Designing a minibinder against the copper chaperone PCu(A)C

An arginine on a loop marks this site, a long, charged side chain close to a patch of methionines on the neighbouring strands. The target was the copper chaperone PCu(A)C from Rhodobacterales, possibly just one domain of it, and the binder had 64 residues. All structures were models, and every gain, loss or tie in binding was computed rather than measured.

Target sequence: MKHFIAAAVLAMAPLATSGTAHEFELGSLSIDHPMAFETAPSARAGAGYLTVTNNGEEVDRLIEVRADFPKVGIHGMKDEDGVMKMYPLENGVEIPAGETVELTPGGMHVMFMGITDGPLEEGEKIPATLVFEKAGEIEVEFNIEKRPEHGETHEH

Starting binder: MKIKEPIKFKKILDGKEYDFEAFQLDNFAFASVDINDEIKFFPIYYEDGDLYFKFKNKKLRVKR

Predicted structure:
Amino acid sequence: MKHFIAAAVLAMAPLATSGTAHEFELGSLSIDHPMAFETAPSARAGAGYLTVTNNGEEVDRLIEVRADFPKVGIHGMKDEDGVMKMYPLENGVEIPAGETVELTPGGMHVMFMGITDGPLEEGEKIPATLVFEKAGEIEVEFNIEKRPEHGETHEH
Amino acid sequence: MKIKEPIKFKKILDGKEYDFEAFQLDNFAFASVDINDEIKFFPIYYEDGDLYFKFKNKKLRVKR
């Protein structure tokens, strides 16, 4: 009656009990810290950021973001001859198996465009749908945070 | 270079009028314009006391 279950559970359980709290999960994907900075009162565009970890064995791709704005896109940044240019990521963002991909200021990001109902305000949330090529769709919220005022990052 | 409030301005190129908006995105500034229902972004740079961007191979001054 001595089952191997106790030994097998011990071998597998430690990774599952790390206590890591992800804000959102979709299959083997973990999505953390969807956020945007507050915008100026007359701003027509804002940027969203997040982190995606692929704990699965197959590559996935963030192919679309939907939110309640006239236009939402995924863009990257590229230094061309000393000038930082913004480009649409028409094929989305690849999330390789076992990797973490960050959408961050100065890098890849979500653009919320055609903002007409006032600025993005600190403390409010942007409901959005993330669309992954393989894992499917998940609803998330981008938390609107205060912009650092002295050119400093949010976290000194 | 920080654009504290978006700057809306017009430019006429080759007889066509374009409505631009200069704005701040994090540590970078961009001029945006809607062309055929697609919003395009052009980096703004500082030169000799003024802000510029390139559009259709022309150097344009922000606002003026």
């Amino acid at each position: 009656m001595k089952h191997f279950i106790a030994a097998a559970v011990l071998a597998m359980a430690p990774l599952a009990t790390s206590g890591t709290a992800h804000e959102f999960e979709l299959g083997s994907l973990s999505i953390d810290h969807p956020m945007a900075f507050e915008t100026a009162p007359s701003a027509r565009a804002g940027a969203g950021y997040l982190t995606v970890t692929n704990n699965g064995e197959e590559v996935d791709r963030l192919i679309e973001v939907r939110a309640d704005f006239p236009k939402v896109g995924i863009h990257g940044m590229k230094d061309e001859d000393g000038v930082m240019k913004m480009y649409p990521l028409e094929n989305g963002v690849e999330i390789p198996a076992g990797e973490t991909v960050e959408l961050t200021p100065g890098g890849m990001h979500v653009m919320f465009m055609g903002i007409t109902d006032g600025p993005l305000e600190e403390g409010e949330k942007i409901p959005a749908t993330l669309v992954f090529e393989k894992a499917g769709e998940i609803e998330v919220e981008f938390n609107i945070e205060k912009r650092p005022e002295h050119g400093e990052t949010h976290e000194h | 270079m920080k654009i504290k409030e978006p700057i809306k301005f017009k430019k006429i190129l080759d007889g066509k009028e374009y409505d631009f908006e200069a704005f701040q995105l994090d540590n970078f500034a961009f001029a945006s314009v809607d062309i055929n229902d697609e919003i395009k972004f052009f980096p703004i740079y500082y030169e000799d006391g003024d802000l510029y961007f390139k559009f259709k191979n022309k150097k344009l001054r922000v606002k003026r």

The starting design was the first incumbent, and each variant was built from the incumbent of the moment and compared with it.

The first variant combined Pro6Phe, Leu25Asn, Ser32Asp and Phe41Tyr. Binder Pro6, in a loop, had rested on target Ser42 and Ala43. On the binder's strands, Leu25 had lain against target Ala47, His109 and Met111, Phe41 had covered target Met86, Met111 and Met113, and Ser32 had no lasting partner. Predicted affinity decreased sharply, and the binder could not be placed reliably. Bringing polar groups up to the methionines was a plausible cause, though no edit was isolated.

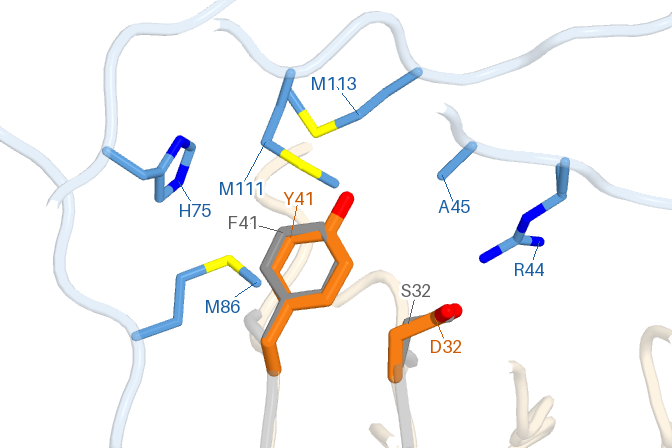
Phe41Tyr and Ser32Asp, laid onto the earlier design's pose near target Arg44, Met86, Met111 and Met113, with old side chains gray, new ones orange and target residues blue. The close-ups each come from a single predicted structure, whose polar contacts are dashed; only those that persist from model to model count as bonds in the text.

Next came Lys4Arg, Glu5Ala, Glu38Asn and Phe41Asn. Binder Lys4 had grazed target Ala40, Glu5 had hydrogen-bonded to target Ser42, Glu38 had brushed target Lys71, and Phe41 had sat on the methionines. The variant ranked far lower, with no dependable pose. Of these edits I would suspect Phe41Asn, since a small amide is a poor substitute for a ring against nonpolar sulfur-bearing side chains.

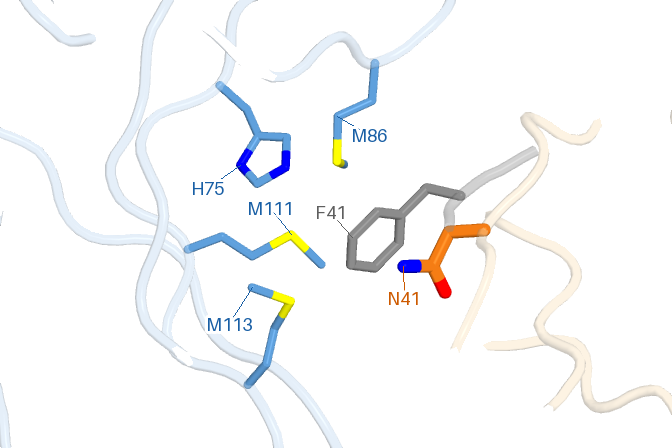
Phe41Asn with target His75, Met86, Met111 and Met113.

Pro6Ala, Glu21Ile, Asp26Gly and Phe28Tyr were tried together. Besides Pro6, these touched binder Glu21, salt-bridged to target Arg44, and Phe28, which lay on target Met77 and Met84. Asp26, in a binder loop, had hydrogen-bonded to target Tyr49, leaned on Pro105 and paired with Arg147. Computed binding went down. The placement was too uncertain to show which edit mattered.

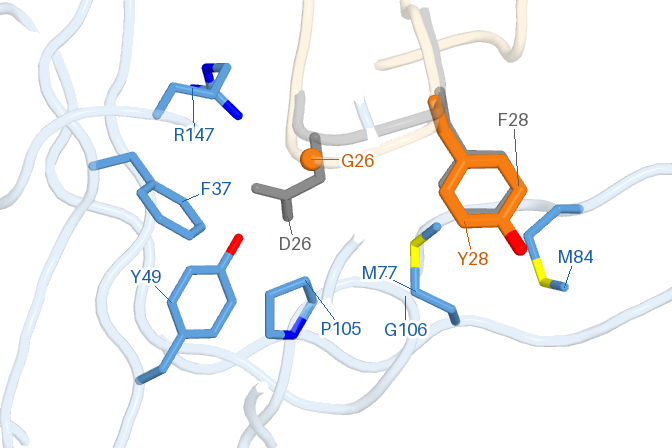
Phe28Tyr and Asp26Gly with target Tyr49, Met77, Met84, Pro105 and Arg147.

Asp26Gly was then made alone, removing the carboxylate that had engaged target Tyr49 and Arg147. This was a predicted loss, again without a trustworthy pose. Glycine offers those residues no side chain and loosens a loop, so the aspartate probably served as a polar anchor. Its removal could have accounted for the preceding result.

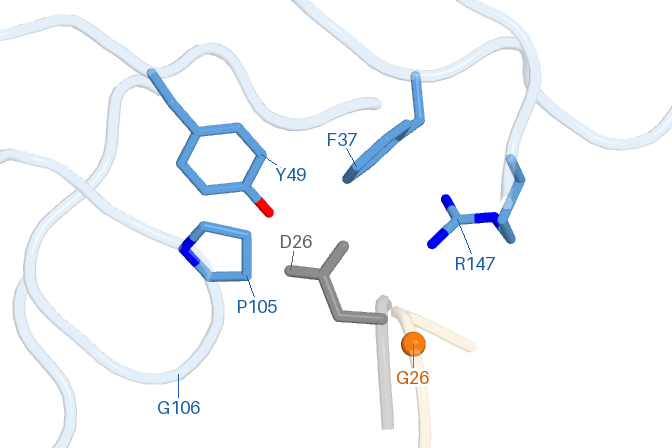
Asp26Gly with target Phe37, Tyr49, Pro105 and Arg147.

Ile39Met changed a binder strand residue that had rested on target Met113. Predicted affinity was essentially unchanged, and the incumbent stayed. The methionine met the same partner, suggesting that either hydrophobic side chain could do this job.

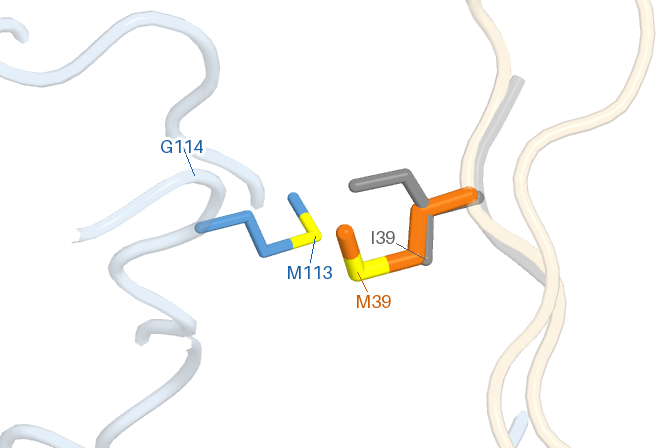
Ile39Met with target Met113 and Gly114.

Ile39Met returned alongside Lys2Tyr, Lys4Asp and Asn27Leu, all in binder loops. Lys2 and Asn27 had had no steady partners, Lys4 had only skimmed target Ala40, and Ile39 had touched target Met113. The variant ranked far higher and became the incumbent with all four edits.

Binder Tyr2 now hydrogen-bonded to target Arg147 and lay against His150, while Met39 reached target Arg44 as well as Met113. Leu27 just grazed target Pro105, and Asp4 remained marginal. Elsewhere, binder Leu25 gained target Gly46, Asp26 traded target Pro105 for Phe37, and Glu21 lost its salt bridge. Since Ile39Met alone had been neutral, the gain presumably needed the loop edits. Tyr2 was an attractive explanation, as was removing two lysines from a binder facing arginines, but neither was tested separately.

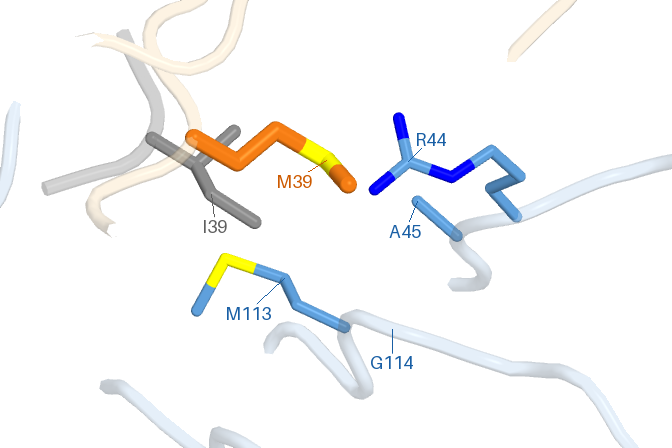
Ile39Met with target Arg44, Ala45, Met113 and Gly114.

Glu21Val replaced a binder strand residue that by now only brushed target Ser42 and Arg44. Predicted affinity increased, and the edit was carried forward. Val21 packed against target Arg44, and the nearby binder Phe23 settled onto target Ala43 and Arg44. Arginine has a hydrocarbon stem beneath its charged tip, and valine, which also suits a strand, probably used that surface better than an unpaired glutamate.

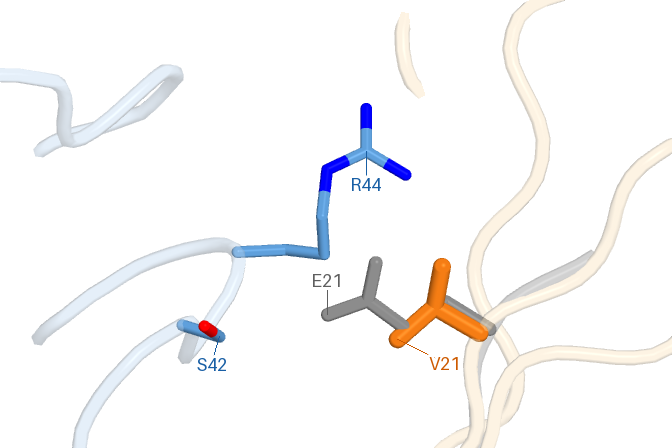
Glu21Val with target Ser42 and Arg44.

The following variant carried Tyr2Trp, Phe23Leu, Phe28Trp and Phe41Tyr. Binder Tyr2 had bonded to target Arg147, and Phe23 had spanned target Ala43, Arg44 and Ala45. Phe28 had covered target Met77, Met84 and Gly106, and Phe41 target Ala45, Met86, Met111 and Met113. The result was a large predicted loss with no convincing pose. These substitutions looked conservative, but reshaping so many interface rings at once may have spoiled a close fit.

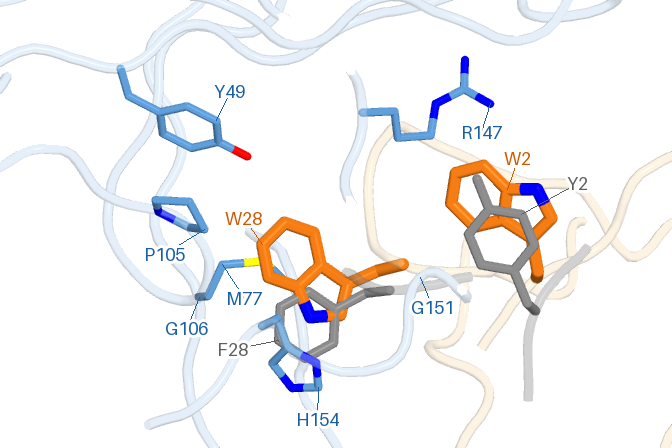
Phe28Trp and Tyr2Trp with target Tyr49, Met77, Pro105, Gly106 and Arg147.

Tyr2Asp, Asp26Tyr, Leu27Gln and Glu38Asp came next. Binder Tyr2 had held target Arg147, Asp26 had touched target Phe37 and bonded to Tyr49, Leu27 had rested on target Pro105, and Glu38 had skimmed target Lys71. Computed binding went down steeply. Asp2 merely grazed target His150, Gln27 found no partner, and Asp38 stayed peripheral. Tyr26 lay on target Phe37, Pro105 and Pro148 but lacked the bond to Tyr49, and binder Phe23 lost its packing. The new ring contacts apparently could not make up for all this.

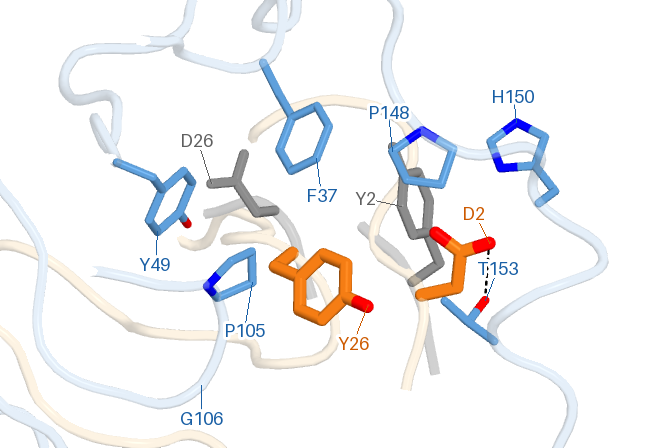
Asp26Tyr and Tyr2Asp with target Phe37, Tyr49, Pro105, Pro148 and His150.

Another variant joined Tyr2Thr, Pro6Asn, Phe23Leu and Leu25Phe. Binder Tyr2 had reached target Arg147, Pro6 target Ser42, and Phe23 the target stretch from Ala43 to Ala45, while Leu25 had fitted against target Gly46, Ala47 and Met111. It ranked much lower, and its position on the target was unresolved. A ring at binder position 25 may have been too bulky so close to the target backbone, though losing Tyr2 or Phe23 could equally have been responsible.

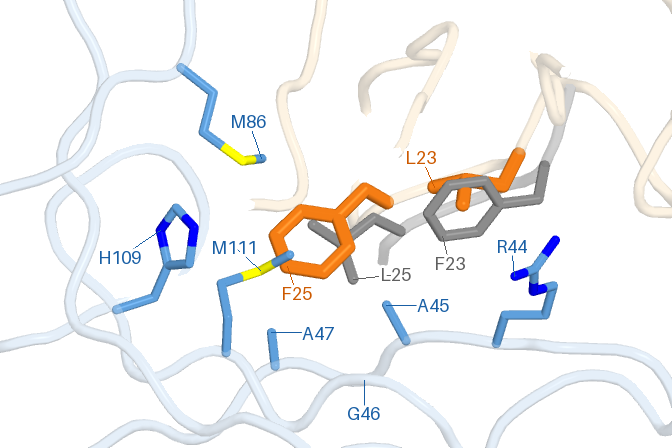
Leu25Phe and Phe23Leu with target Arg44, Ala45, Gly46, Ala47 and Met111.

Asp19Glu, Asp26Pro, Asp34Glu and Met39Ile were then combined. Binder Asp19 had been unengaged, and Asp26 had contacted target Phe37 and Tyr49. Asp34, on a strand, had formed a salt bridge with target Arg44, and Met39 had lain on target Arg44 and Met113. Predicted affinity decreased heavily. Glu19 touched nothing steadily, and Pro26 packed on target Phe37, Tyr49 and Pro105 without the hydrogen bond. Glu34 only grazed target Lys71, Ile39 met target Lys71 and Met113, and binder Phe23 slipped off target Ala43 and Arg44. I would infer that releasing Arg44 and losing the Tyr49 bond both contributed.

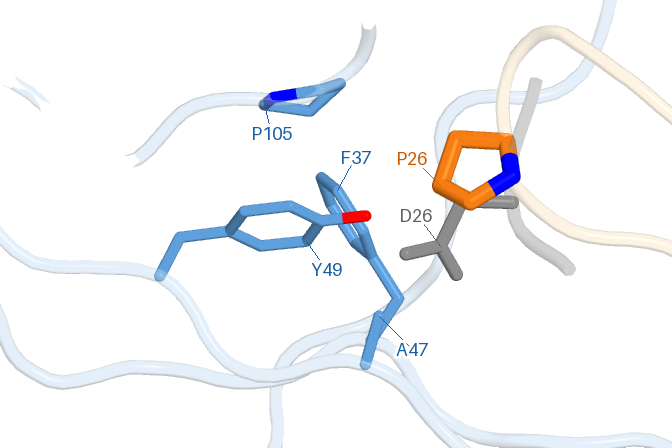
Asp26Pro with target Phe37, Ala47, Tyr49 and Pro105.

The next set was Tyr2Ser, Asp4Ala, Phe23Lys and Glu38Arg. Binder Tyr2 and Phe23 had engaged target Arg147 and the Arg44 stretch respectively, whereas Asp4 and Glu38 had made glancing contact with target Ala40 and Lys71. The predicted loss was large, and no reliable pose emerged. Two rings were gone, and added positive charge near target Arg44 and Lys71 may have compounded the damage.

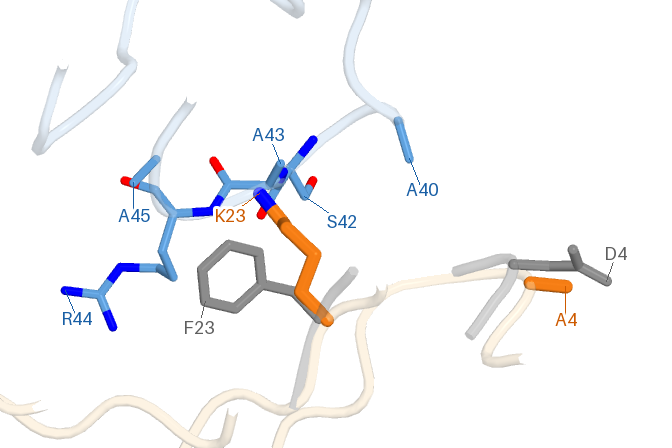
Phe23Lys and Asp4Ala, laid onto the earlier design's pose near target Ala40, Ser42, Ala43, Arg44 and Ala45.

Phe23His altered only the binder ring lying across target Ala43, Arg44 and Ala45. Computed binding dropped sharply. His23 kept just a faint contact with target Ala45. The smaller, more polar ring seemed unable to cover the alanines and the arginine stem, so aromaticity alone was evidently insufficient.

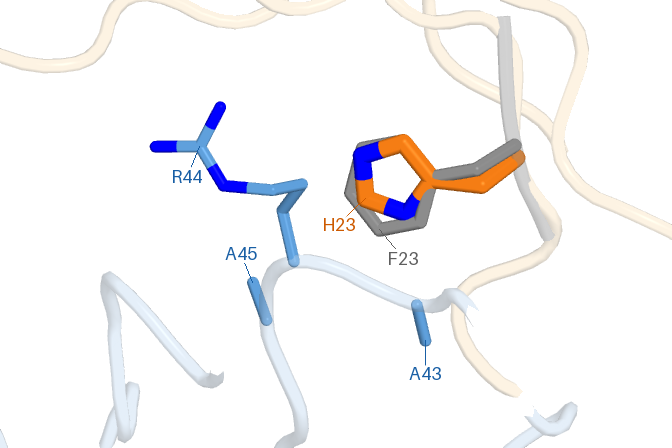
Phe23His with target Ala43, Arg44 and Ala45.

Pro6Ala, Ile35Val, Pro43Gly and Lys54Asn made up another variant. Binder Pro6 had touched target Ser42, and Pro43, on a strand, had lain against target Val83, Met84 and Lys85. Ile35 and Lys54 had no steady target contacts. It ranked higher and became the incumbent with all four edits. Ala6 kept the Ser42 contact, and Val35 and Asn54 remained unengaged. Gly43 formed a backbone-to-backbone hydrogen bond with target Met84, onto which binder Phe30 now also packed. Proline lacks a backbone NH, so replacing it may have let the chains pair more closely, although the edit was never tried alone.

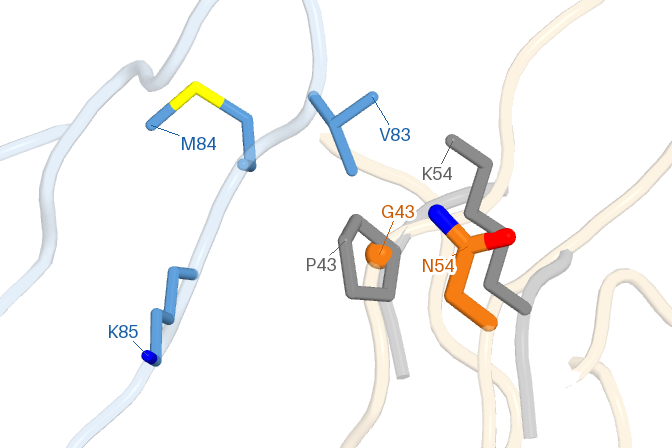
Pro43Gly and Lys54Asn, with target Val83, Met84 and Lys85.

Asp50Lys reversed the charge of a binder strand residue with no lasting target contact. The variant ranked about level and was not kept. Lys50 found no partner either, presumably being too far from the interface to matter.

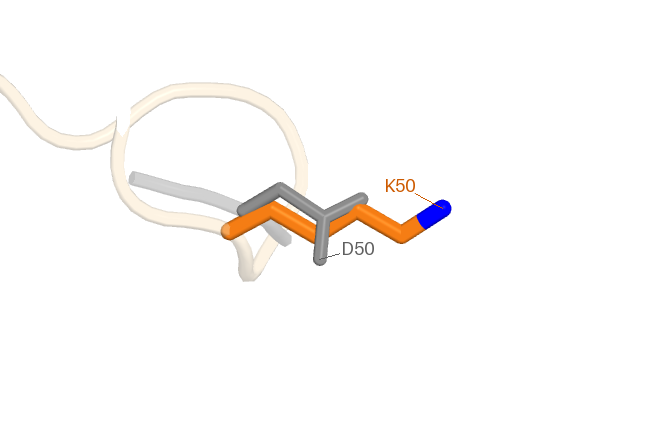
Asp50Lys, with no target residue close enough to be drawn.

Phe23Asp put a carboxylate in place of the binder ring on target Ala43, Arg44 and Ala45. Predicted affinity decreased, and the incumbent stood. Asp23 touched target Ala43 and formed a salt bridge with Arg147, while binder Gln24 and Ser32 gained hydrogen bonds involving backbone with target Arg147 and Arg44 respectively. These may explain why the loss was milder than with histidine, but they apparently did not replace the ring's nonpolar cover.

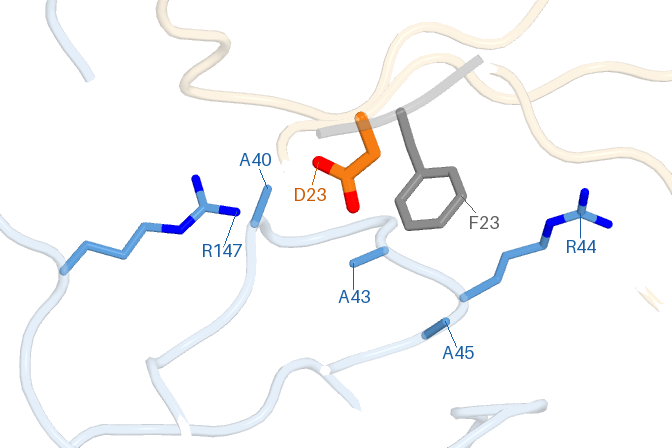
Phe23Asp with target Ala43, Arg44, Ala45 and Arg147.

The best design overall carried Lys2Tyr, Lys4Asp, Pro6Ala, Glu21Val, Asn27Leu, Ile35Val, Ile39Met, Pro43Gly and Lys54Asn. It ranked far higher than the start, and its interface was predicted with confidence.

Final binder: MYIDEAIKFKKILDGKEYDFVAFQLDLFAFASVDVNDEMKFFGIYYEDGDLYFNFKNKKLRVKR

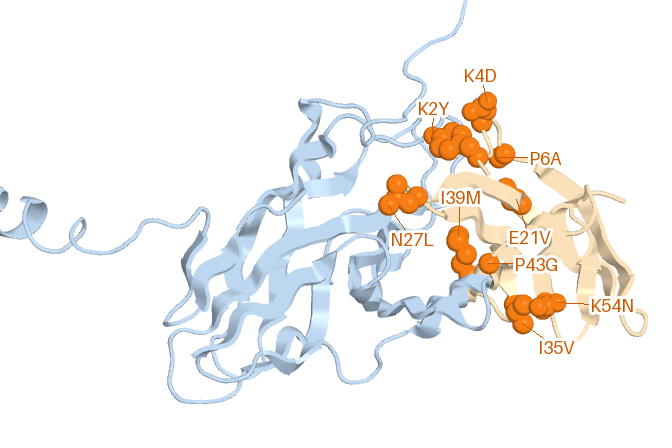
The whole final complex, with the target pale blue, the binder pale orange and side chains that differ from the start as orange spheres.

The predictions favored a hydrophobic centre with a few well-placed polar contacts around it. Binder Phe28, Phe30 and Phe41 covered the patch formed by target Met77, Met84, Met86, Met111 and Met113, with Leu25 against target Gly46, Ala47 and Met111. Target Arg44 was best served by nonpolar packing from binder Val21, Phe23 and Met39, together with a salt bridge from Asp34 and a hydrogen bond from Ser32. Binder Asp26 bonded to target Tyr49, Tyr2 to target Arg147, and Gly43 to the backbone of target Met84.

Single edits gave the firmest predicted preferences, namely valine over glutamate at binder position 21, phenylalanine at 23 and aspartate over glycine at 26. The models argued against polar replacements for Phe23, even one that gained a salt bridge. More tentatively, because the edits came in groups, they disfavored giving up Tyr2, lengthening Asp34, keeping proline at 43, and putting polar or bulkier side chains at 25, 28 and 41.